Substitutions in a minibinder against an integrating conjugative element protein

The site on this integrating conjugative element protein posed a mixed chemical problem. Its aromatic and aliphatic side chains offered surfaces to shield from water, but they lay beside charged groups and exposed backbone, which are costly to bury without polar partners. A binder had to accommodate both.

The target sequence was: MNRRRWVTLCICLWWTVGALGAPSQLPDPRALTWALPVHSTRLSPGAVSPRTLKLPGFTPLFLVGHDAASLEWLAKHAQTLQDLGASGLAVEVADAPALRRIQAAAPGLDIWPVSGDDIAERLELEHYPVLITPTGLEQ

The starting design, a 77-residue minibinder, was: DPDEAFFDRFLRHDPEEDIEALSPPALFARTGRRRLEEAPPGELSPEERRAIRAAYRAAAAEFRRLYGPRYEEIFAQ

A model of the two together, with the target as the first chain:
Amino acid sequence: MNRRRWVTLCICLWWTVGALGAPSQLPDPRALTWALPVHSTRLSPGAVSPRTLKLPGFTPLFLVGHDAASLEWLAKHAQTLQDLGASGLAVEVADAPALRRIQAAAPGLDIWPVSGDDIAERLELEHYPVLITPTGLEQ
Amino acid sequence: DPDEAFFDRFLRHDPEEDIEALSPPALFARTGRRRLEEAPPGELSPEERRAIRAAYRAAAAEFRRLYGPRYEEIFAQ
């Protein structure tokens, strides 16, 4: 006696879960073939010098293309990016196979096919791959 | 669509200083909107246009959910 005490606790947990609701979410990055091709006229592959930024509250964001340096950079930094909760932009990607190759280099990360021109203009960026954090740019 | 109108108003309010313009929902919404506006006639099928419109609405709704309280006072001027 008595398994029935545990049933009461389960009912309370059910009520708590039901109160959370289902938040809106962005579409799955892997299903975004309509966004292709993506070109970023302000960005090209190249070296990024570290720079201090003051962007409190900014969600860490990384920019990559379909070039070999971007794929190598992704594979090298994937764990760090995942630990930061960073989101990715595929800023130069011609087609769905290229997008899939970029995403496969870091399968635990969300990487959206999005032009980087708006952020490049705002932050005066010229090159990828790059990680943007609240405190700076890092390659 | 009220979420789309909200996001369009955000873009017009000169968000140059606003970090929210660099958020994933804002960047994605701009991509979808630009795709619809810049595609030549006939380039996108009706099915593709519906898919892009739905994705844009979802991103605009997510943007408004996250940042609506901050900007609704500003937009009421």
């Amino acid at each position: 006696m008595n398994r029935r005490r545990w049933v009461t606790l389960c009912i309370c947990l059910w009520w708590t879960v039901g109160a959370l609701g289902a938040p809106s979410q962005l579409p799955d990055p892997r299903a975004l073939t309509w966004a292709l091709p993506v070109h970023s006229t302000r960005l090209s592959p190249g070296a990024v010098s570290p720079r201090t930024l003051k962007l409190p509250g900014f969600t860490p964001l990384f920019l990559v293309g379909h070039d070999a340096a971007s794929l190598e950079w992704l594979a090298k930094h994937a764990q760090t990016l995942q630990d930061l909760g960073a989101s990715g932009l595929a800023v130069e990607v011609a087609d769905a196979p290229a997008l899939r190759r970029i995403q496969a280099a870091a399968p635990g990360l969300d990487i959206w096919p999005v032009s980087g021109d708006d952020i490049a203009e705002r932050l005066e960026l010229e090159h990828y791959p790059v990680l943007i954090t609240p405190t700076g740019l890092e390659q | 669509d009220p979420d789309e109108a909200f996001f369009d108003r955000f873009l017009r309010h000169d968000p140059e200083e606003d970090i929210e313009a660099l958020s994933p929902p804002a960047l994605f919404a701009r991509t979808g909107r630009r795709r619809l506006e810049e595609a030549p006639p006939g380039e996108l099928s009706p099915e593709e246009r519906r898919a892009i419109r739905a994705a844009y609405r979802a991103a605009a709704a997510e943007f408004r959910r996250l940042y609506g309280p901050r900007y609704e006072e500003i937009f009421a001027q």

Every verdict on binding here, like every structure, came from computation rather than measurement.

At the start, a binder loop laid Ile19 and Leu22 against a patch around the target's Phe58 and formed backbone hydrogen bonds to its Arg122. The binder's second helix set Phe28 among nonpolar target residues and paired two arginines with the target's Asp118, while its third helix rested on the target's Trp34. Each trial was compared with the current lead, initially the starting design.

In trial 1, Glu16Asp ranked about level with the starting design. Both residues made a backbone hydrogen bond from the binder's loop to the target's Arg122, a bond that need not depend on side-chain length. The binder's Phe28 lost its contact with the target's Trp112 at no evident cost. The substitution was not kept.

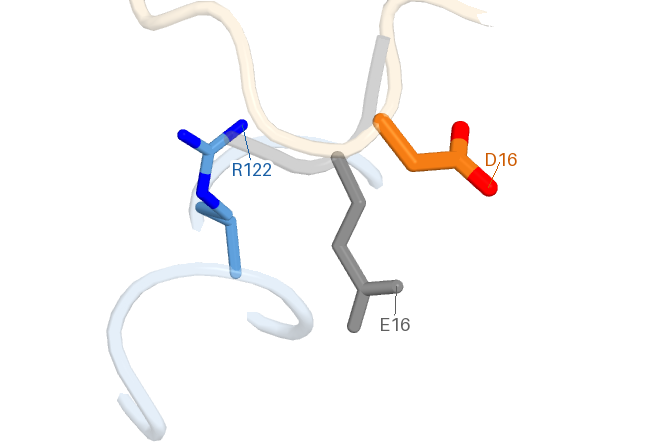
Glu16Asp is shown beside the target's Arg122, with the old side chain in gray, the new one in orange and the target in blue. In every panel, a dashed line is a polar contact in that particular model; the text goes by what most predictions agree on, which may be fewer bonds.

Trial 2, Pro15Ile, left the ranking essentially unchanged. This loop proline had only grazed the target's Arg122, and isoleucine found no consistent partner, so its nonpolar surface apparently had nothing to cover. Proline stayed.

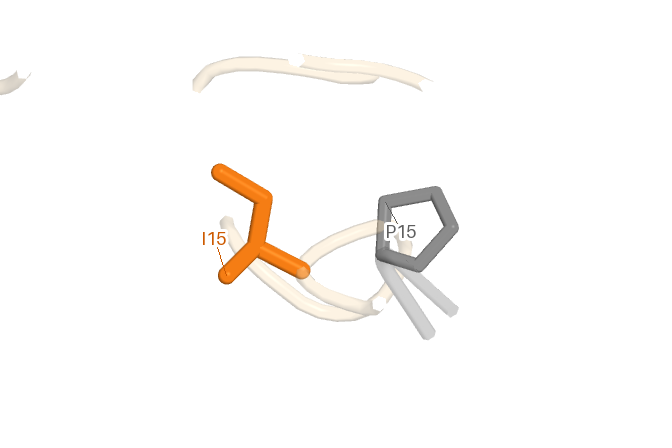
Pro15Ile is shown with no target residue near enough to draw.

Leu22Ile, in trial 3, scored on a par with the current lead and was set aside. Either isomer lay against the target's Phe58, Ile119 and Arg122, and the binder's Glu62 picked up a contact with the target's Gln25. The patch seemed to accept an aliphatic group of this size with either branching pattern.

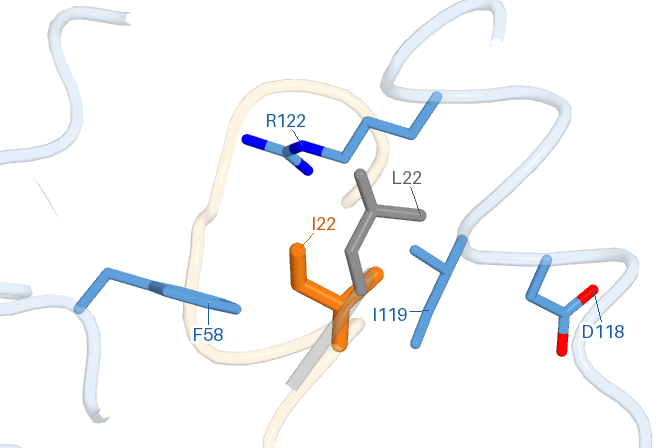
Leu22Ile is shown among the target's Phe58, Asp118, Ile119 and Arg122.

In trial 4, Ile19Tyr was predicted to leave binding much as it was. The loop isoleucine touched the target's Leu55 and Phe58, whereas tyrosine kept only Leu55. The larger ring brought no additional partner, and the starting design remained the current lead.

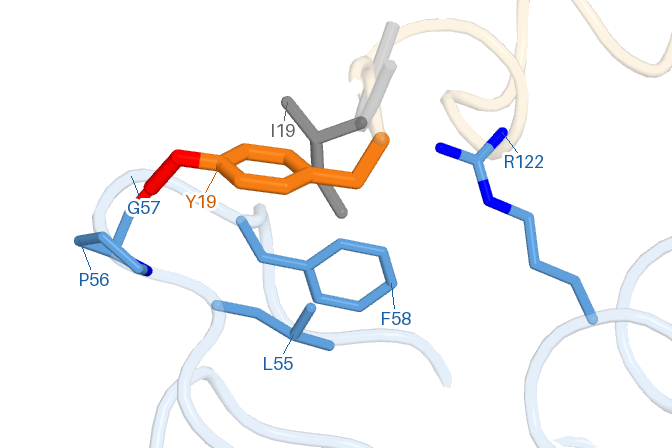
Ile19Tyr is shown with the target's Leu55, Pro56, Gly57, Phe58 and Arg122.

Trial 5, Gly32Leu, ranked better and became the current lead. Glycine, in the second helix, had skimmed the target's Trp34, and leucine made only slight contact with Trp34 and Ala35. More changed around it. The binder's Pro24, Phe28 and Arg30 gained contacts with the target's Thr59, Val114 and Asp118, respectively, while the binder's Phe28 and Arg35 lost their contacts with Trp34, including a hydrogen bond from Arg35. Leucine favors helices far more than glycine does, so it may have helped by steadying this helix and adjusting how it sat.

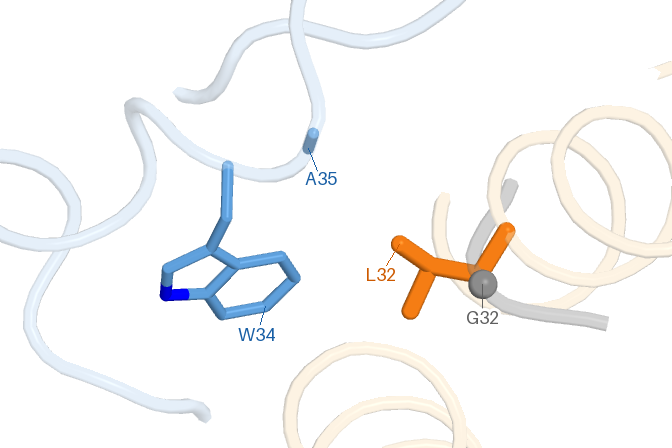
Gly32Leu is shown next to the target's Trp34 and Ala35.

With Arg34Lys, trial 6 scored about the same as the current lead. The arginine, also in the second helix, formed a salt bridge with the target's Asp118, while lysine merely brushed the target's Asp117. That bridge therefore looked dispensable, perhaps because the binder's Arg30 also paired with Asp118. Arginine was retained.

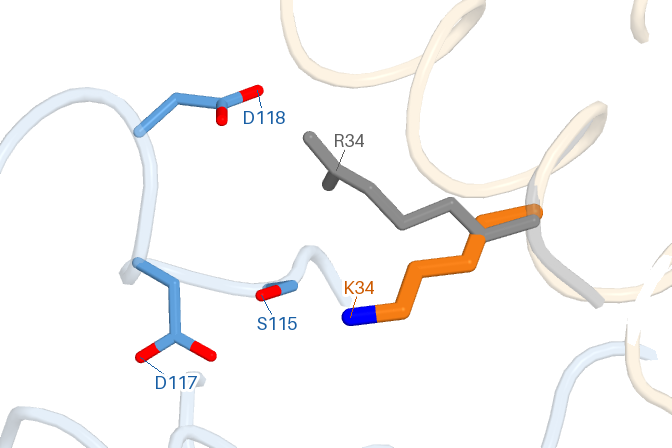
Arg34Lys is shown with the target's Ser115, Asp117 and Asp118.

In trial 7, Ile52Met was predicted to strengthen binding and was carried forward. Both side chains reached from the third helix to the target's Trp34, but methionine is longer and more flexible and may have fitted the indole ring better. Meanwhile, the binder's Arg35 moved its hydrogen bond from the target backbone at Leu36 to Ala35. The binder's Pro24 lost touch with the target's Thr59, and the binder's Thr31 lost a hydrogen bond to the target backbone at Ser115.

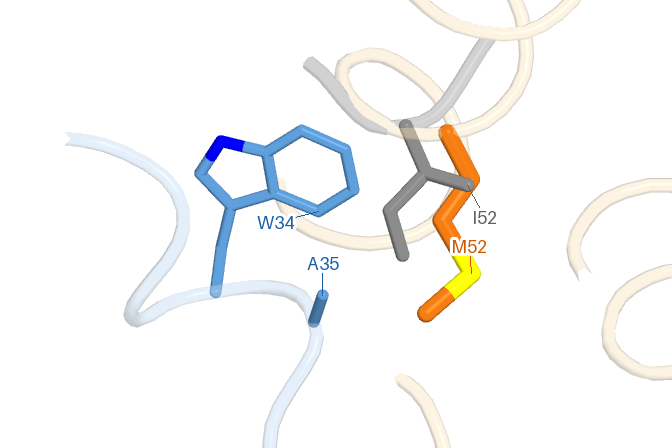
Ile52Met is shown beside the target's Trp34 and Ala35.

Asp18Phe, in trial 8, scored below the current lead and was dropped. Aspartate had made a backbone hydrogen bond to the target's Arg122, which phenylalanine scarcely contacted. A side chain can influence where its backbone lies, and the bulky ring plausibly disturbed the loop geometry behind that bond.

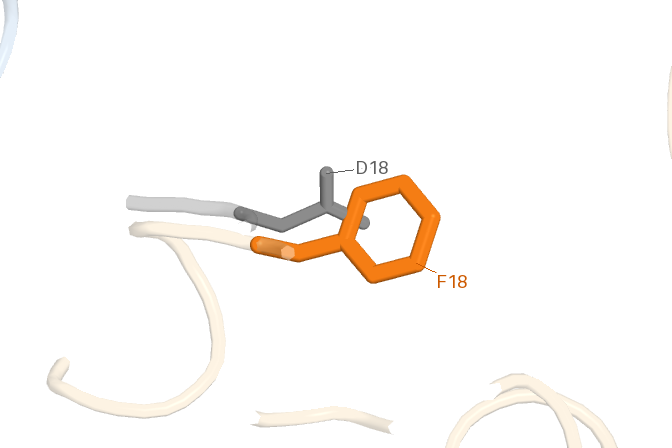
Asp18Phe is shown without target residues, as none lay close enough to draw.

Trial 9, Ala61Gly, made no appreciable difference to the ranking. Alanine, in the third helix, had only a glancing contact with the target's Gln25, and glycine had no persistent one. The methyl group apparently contributed little, and the current lead stood.

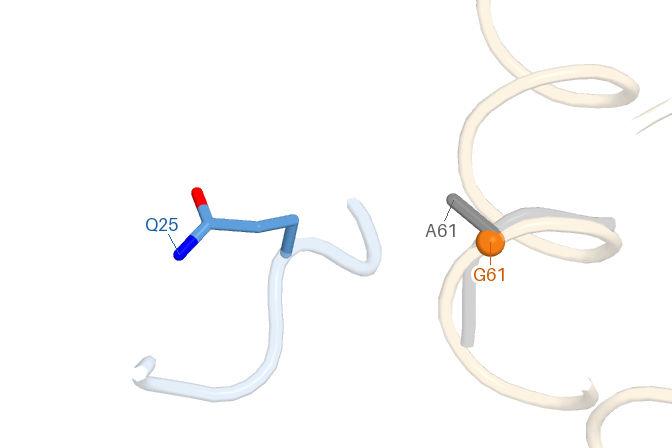
Ala61Gly is shown near the target's Gln25.

In trial 10, Arg35Phe ranked far worse and was rejected. Arginine had reached from the second helix to donate a hydrogen bond to the target backbone at Ala35. Phenylalanine's side chain cannot do that, and it found no stable contact in exchange. The binder also shifted on the target, and its Ala51 came away from the target's Trp34, suggesting that the arginine helped position the neighboring nonpolar contacts.

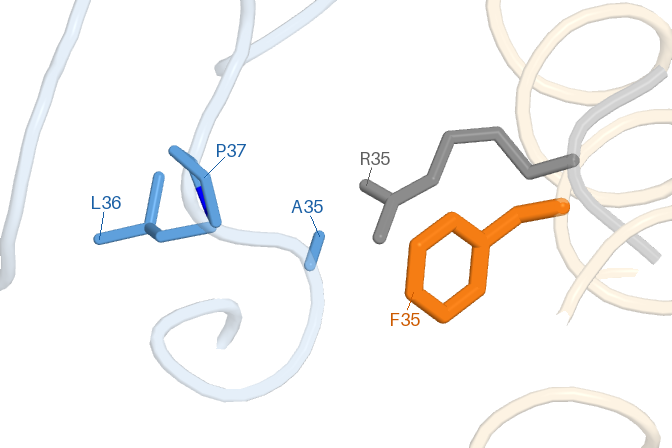
Arg35Phe is shown with the target's Ala35, Leu36 and Pro37.

Glu16Asn, in trial 11, ranked alongside the current lead without replacing it. The backbone hydrogen bond to the target's Arg122 survived, as it had with aspartate. Together, the two variants suggested that neither glutamate's length nor its charge mattered much here.

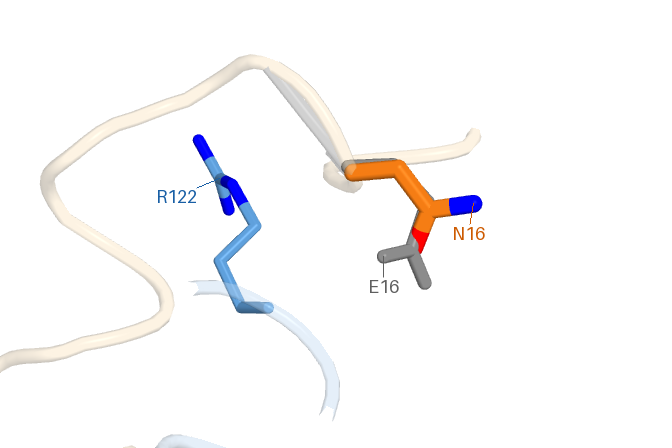
Glu16Asn is shown beside the target's Arg122.

Trial 12, Arg34Pro, was predicted to weaken binding and was not kept. The salt bridge to the target's Asp118 disappeared, and proline made no lasting contact. Lysine had given up the same bridge without penalty, though in an earlier lead, so the likelier cause was proline itself, which lacks a backbone amide hydrogen and tends to distort helices.

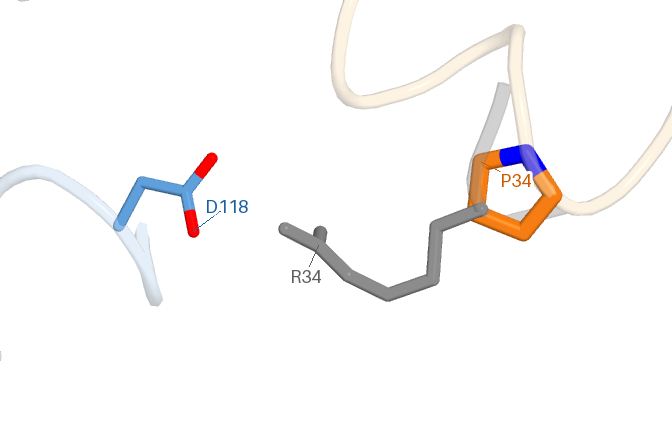
Arg34Pro is shown with the target's Asp118.

In trial 13, Pro24Val scored far above the current lead and took its place. Proline, early in the second helix, had only brushed the target's Leu61 and Ser87, whereas valine settled against Trp112 on a target strand. The binder's Leu22, Pro25 and Leu27 also gained contacts with the target's Leu123, Leu26 and Ile119, respectively. A small branched side chain on the aromatic ring, perhaps with relief from proline's backbone constraint, appeared to seat this whole nonpolar stretch more snugly.

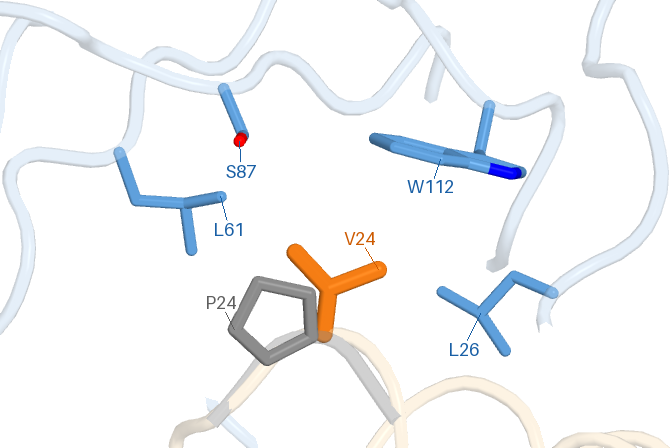
Pro24Val is shown among the target's Leu26, Leu61, Ser87 and Trp112.

Asp18Ser, in trial 14, scored roughly even with the current lead and was not adopted. Serine preserved the backbone hydrogen bond to the target's Arg122, while the binder's Ile19 traded the target's Gly57 for Pro56. Since serine also removed the negative charge, phenylalanine's penalty more probably arose from its bulk or nonpolar character.

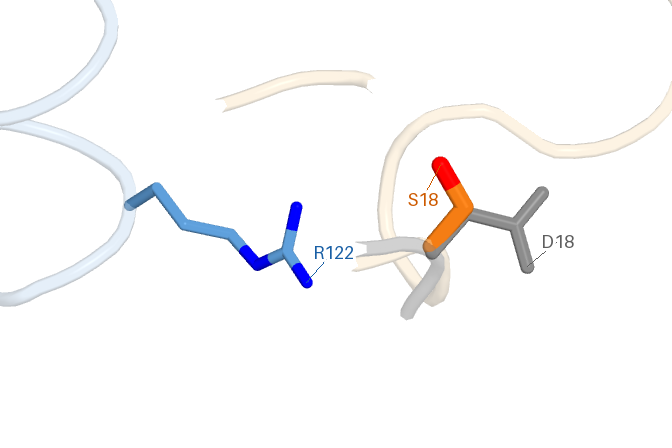
Asp18Ser is shown next to the target's Arg122.

In trial 15, Arg65Tyr ranked neither clearly better nor worse, so arginine stayed. From the third helix, arginine lightly touched the target loop running from Ala22 to Gln25, and tyrosine grazed only Gln25. The aromatic ring seemed to find no surface to lie on.

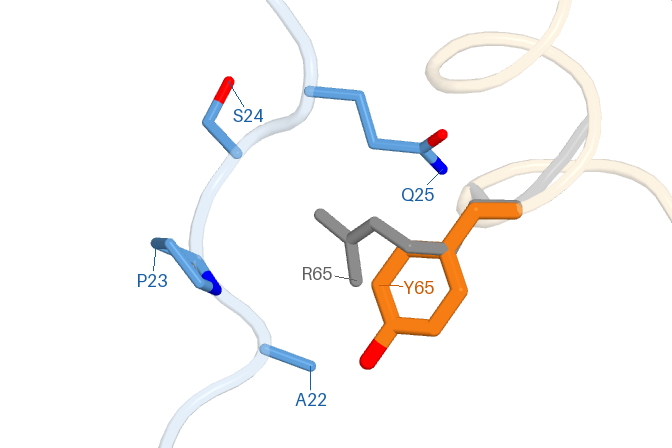
Arg65Tyr is shown with the target's Ala22, Pro23, Ser24 and Gln25.

Trial 16, Arg65Met, left predicted binding about the same and the current lead in place. Methionine made only marginal contacts with the target's Ala22, Pro23 and Gln25, much as arginine had. Charged, aromatic and flexible nonpolar residues thus fared alike, as expected at the rim of an interface.

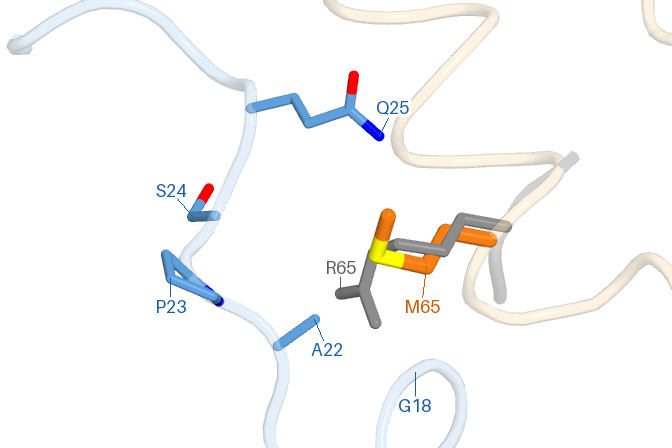
Arg65Met is shown with the target's Gly18, Ala22, Pro23, Ser24 and Gln25.

Met52Val, in trial 17, ranked worse, and methionine was retained. Valine still rested on the target's Trp34, and the binder's Arg35 even gained a hydrogen bond to that residue's backbone and a contact with the target's Ala35. The contacts alone did not explain the decline. Both isoleucine and valine ranked below methionine, however, which hinted that a longer, unbranched chain suited this position.

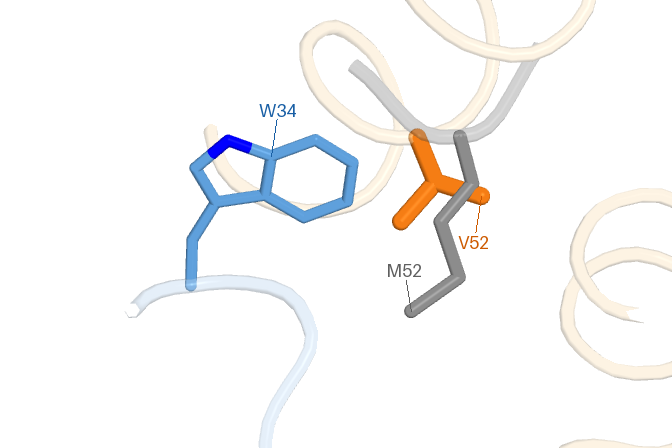
Met52Val is shown beside the target's Trp34.

The best design overall came from trial 13, carried Gly32Leu + Ile52Met + Pro24Val, and ranked far better than the start. Its interface was predicted with confidence, and in it the binder's Leu32 lay against the target's Trp34.

Its sequence was: DPDEAFFDRFLRHDPEEDIEALSVPALFARTLRRRLEEAPPGELSPEERRAMRAAYRAAAAEFRRLYGPRYEEIFAQ

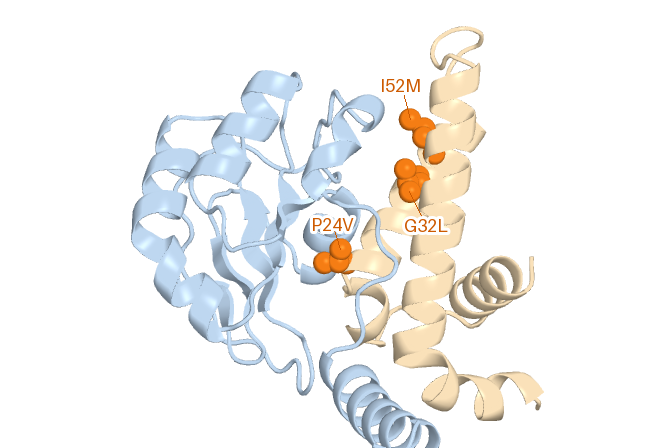
The whole final complex is shown with the target in pale blue, the binder in pale orange and the side chains that differ from the start as orange spheres.

For this target, the predictions favored nonpolar cover for two tryptophans: valine at binder position 24 against Trp112, and leucine at 32 and flexible methionine at 52 against Trp34, alongside the binder's Ala51 and Ala55. The binder's Ile19, Leu22, Pro25, Leu27 and Phe28 supplied further nonpolar contact, although only 19 and 22 were varied, accepting tyrosine and isoleucine, respectively.

Among the binder's polar positions, the predictions favored arginine at 35 to reach the target backbone and a small polar residue at 18 to preserve the loop's hydrogen bond to the target's Arg122. The binder's Arg30 paired with the target's Asp118 but was never substituted, while positions 15, 16, 61 and 65 tolerated the changes tried. The predictions argued against phenylalanine at 18 or 35, proline at 24 or 34, glycine at 32 and shorter, branched side chains at 52.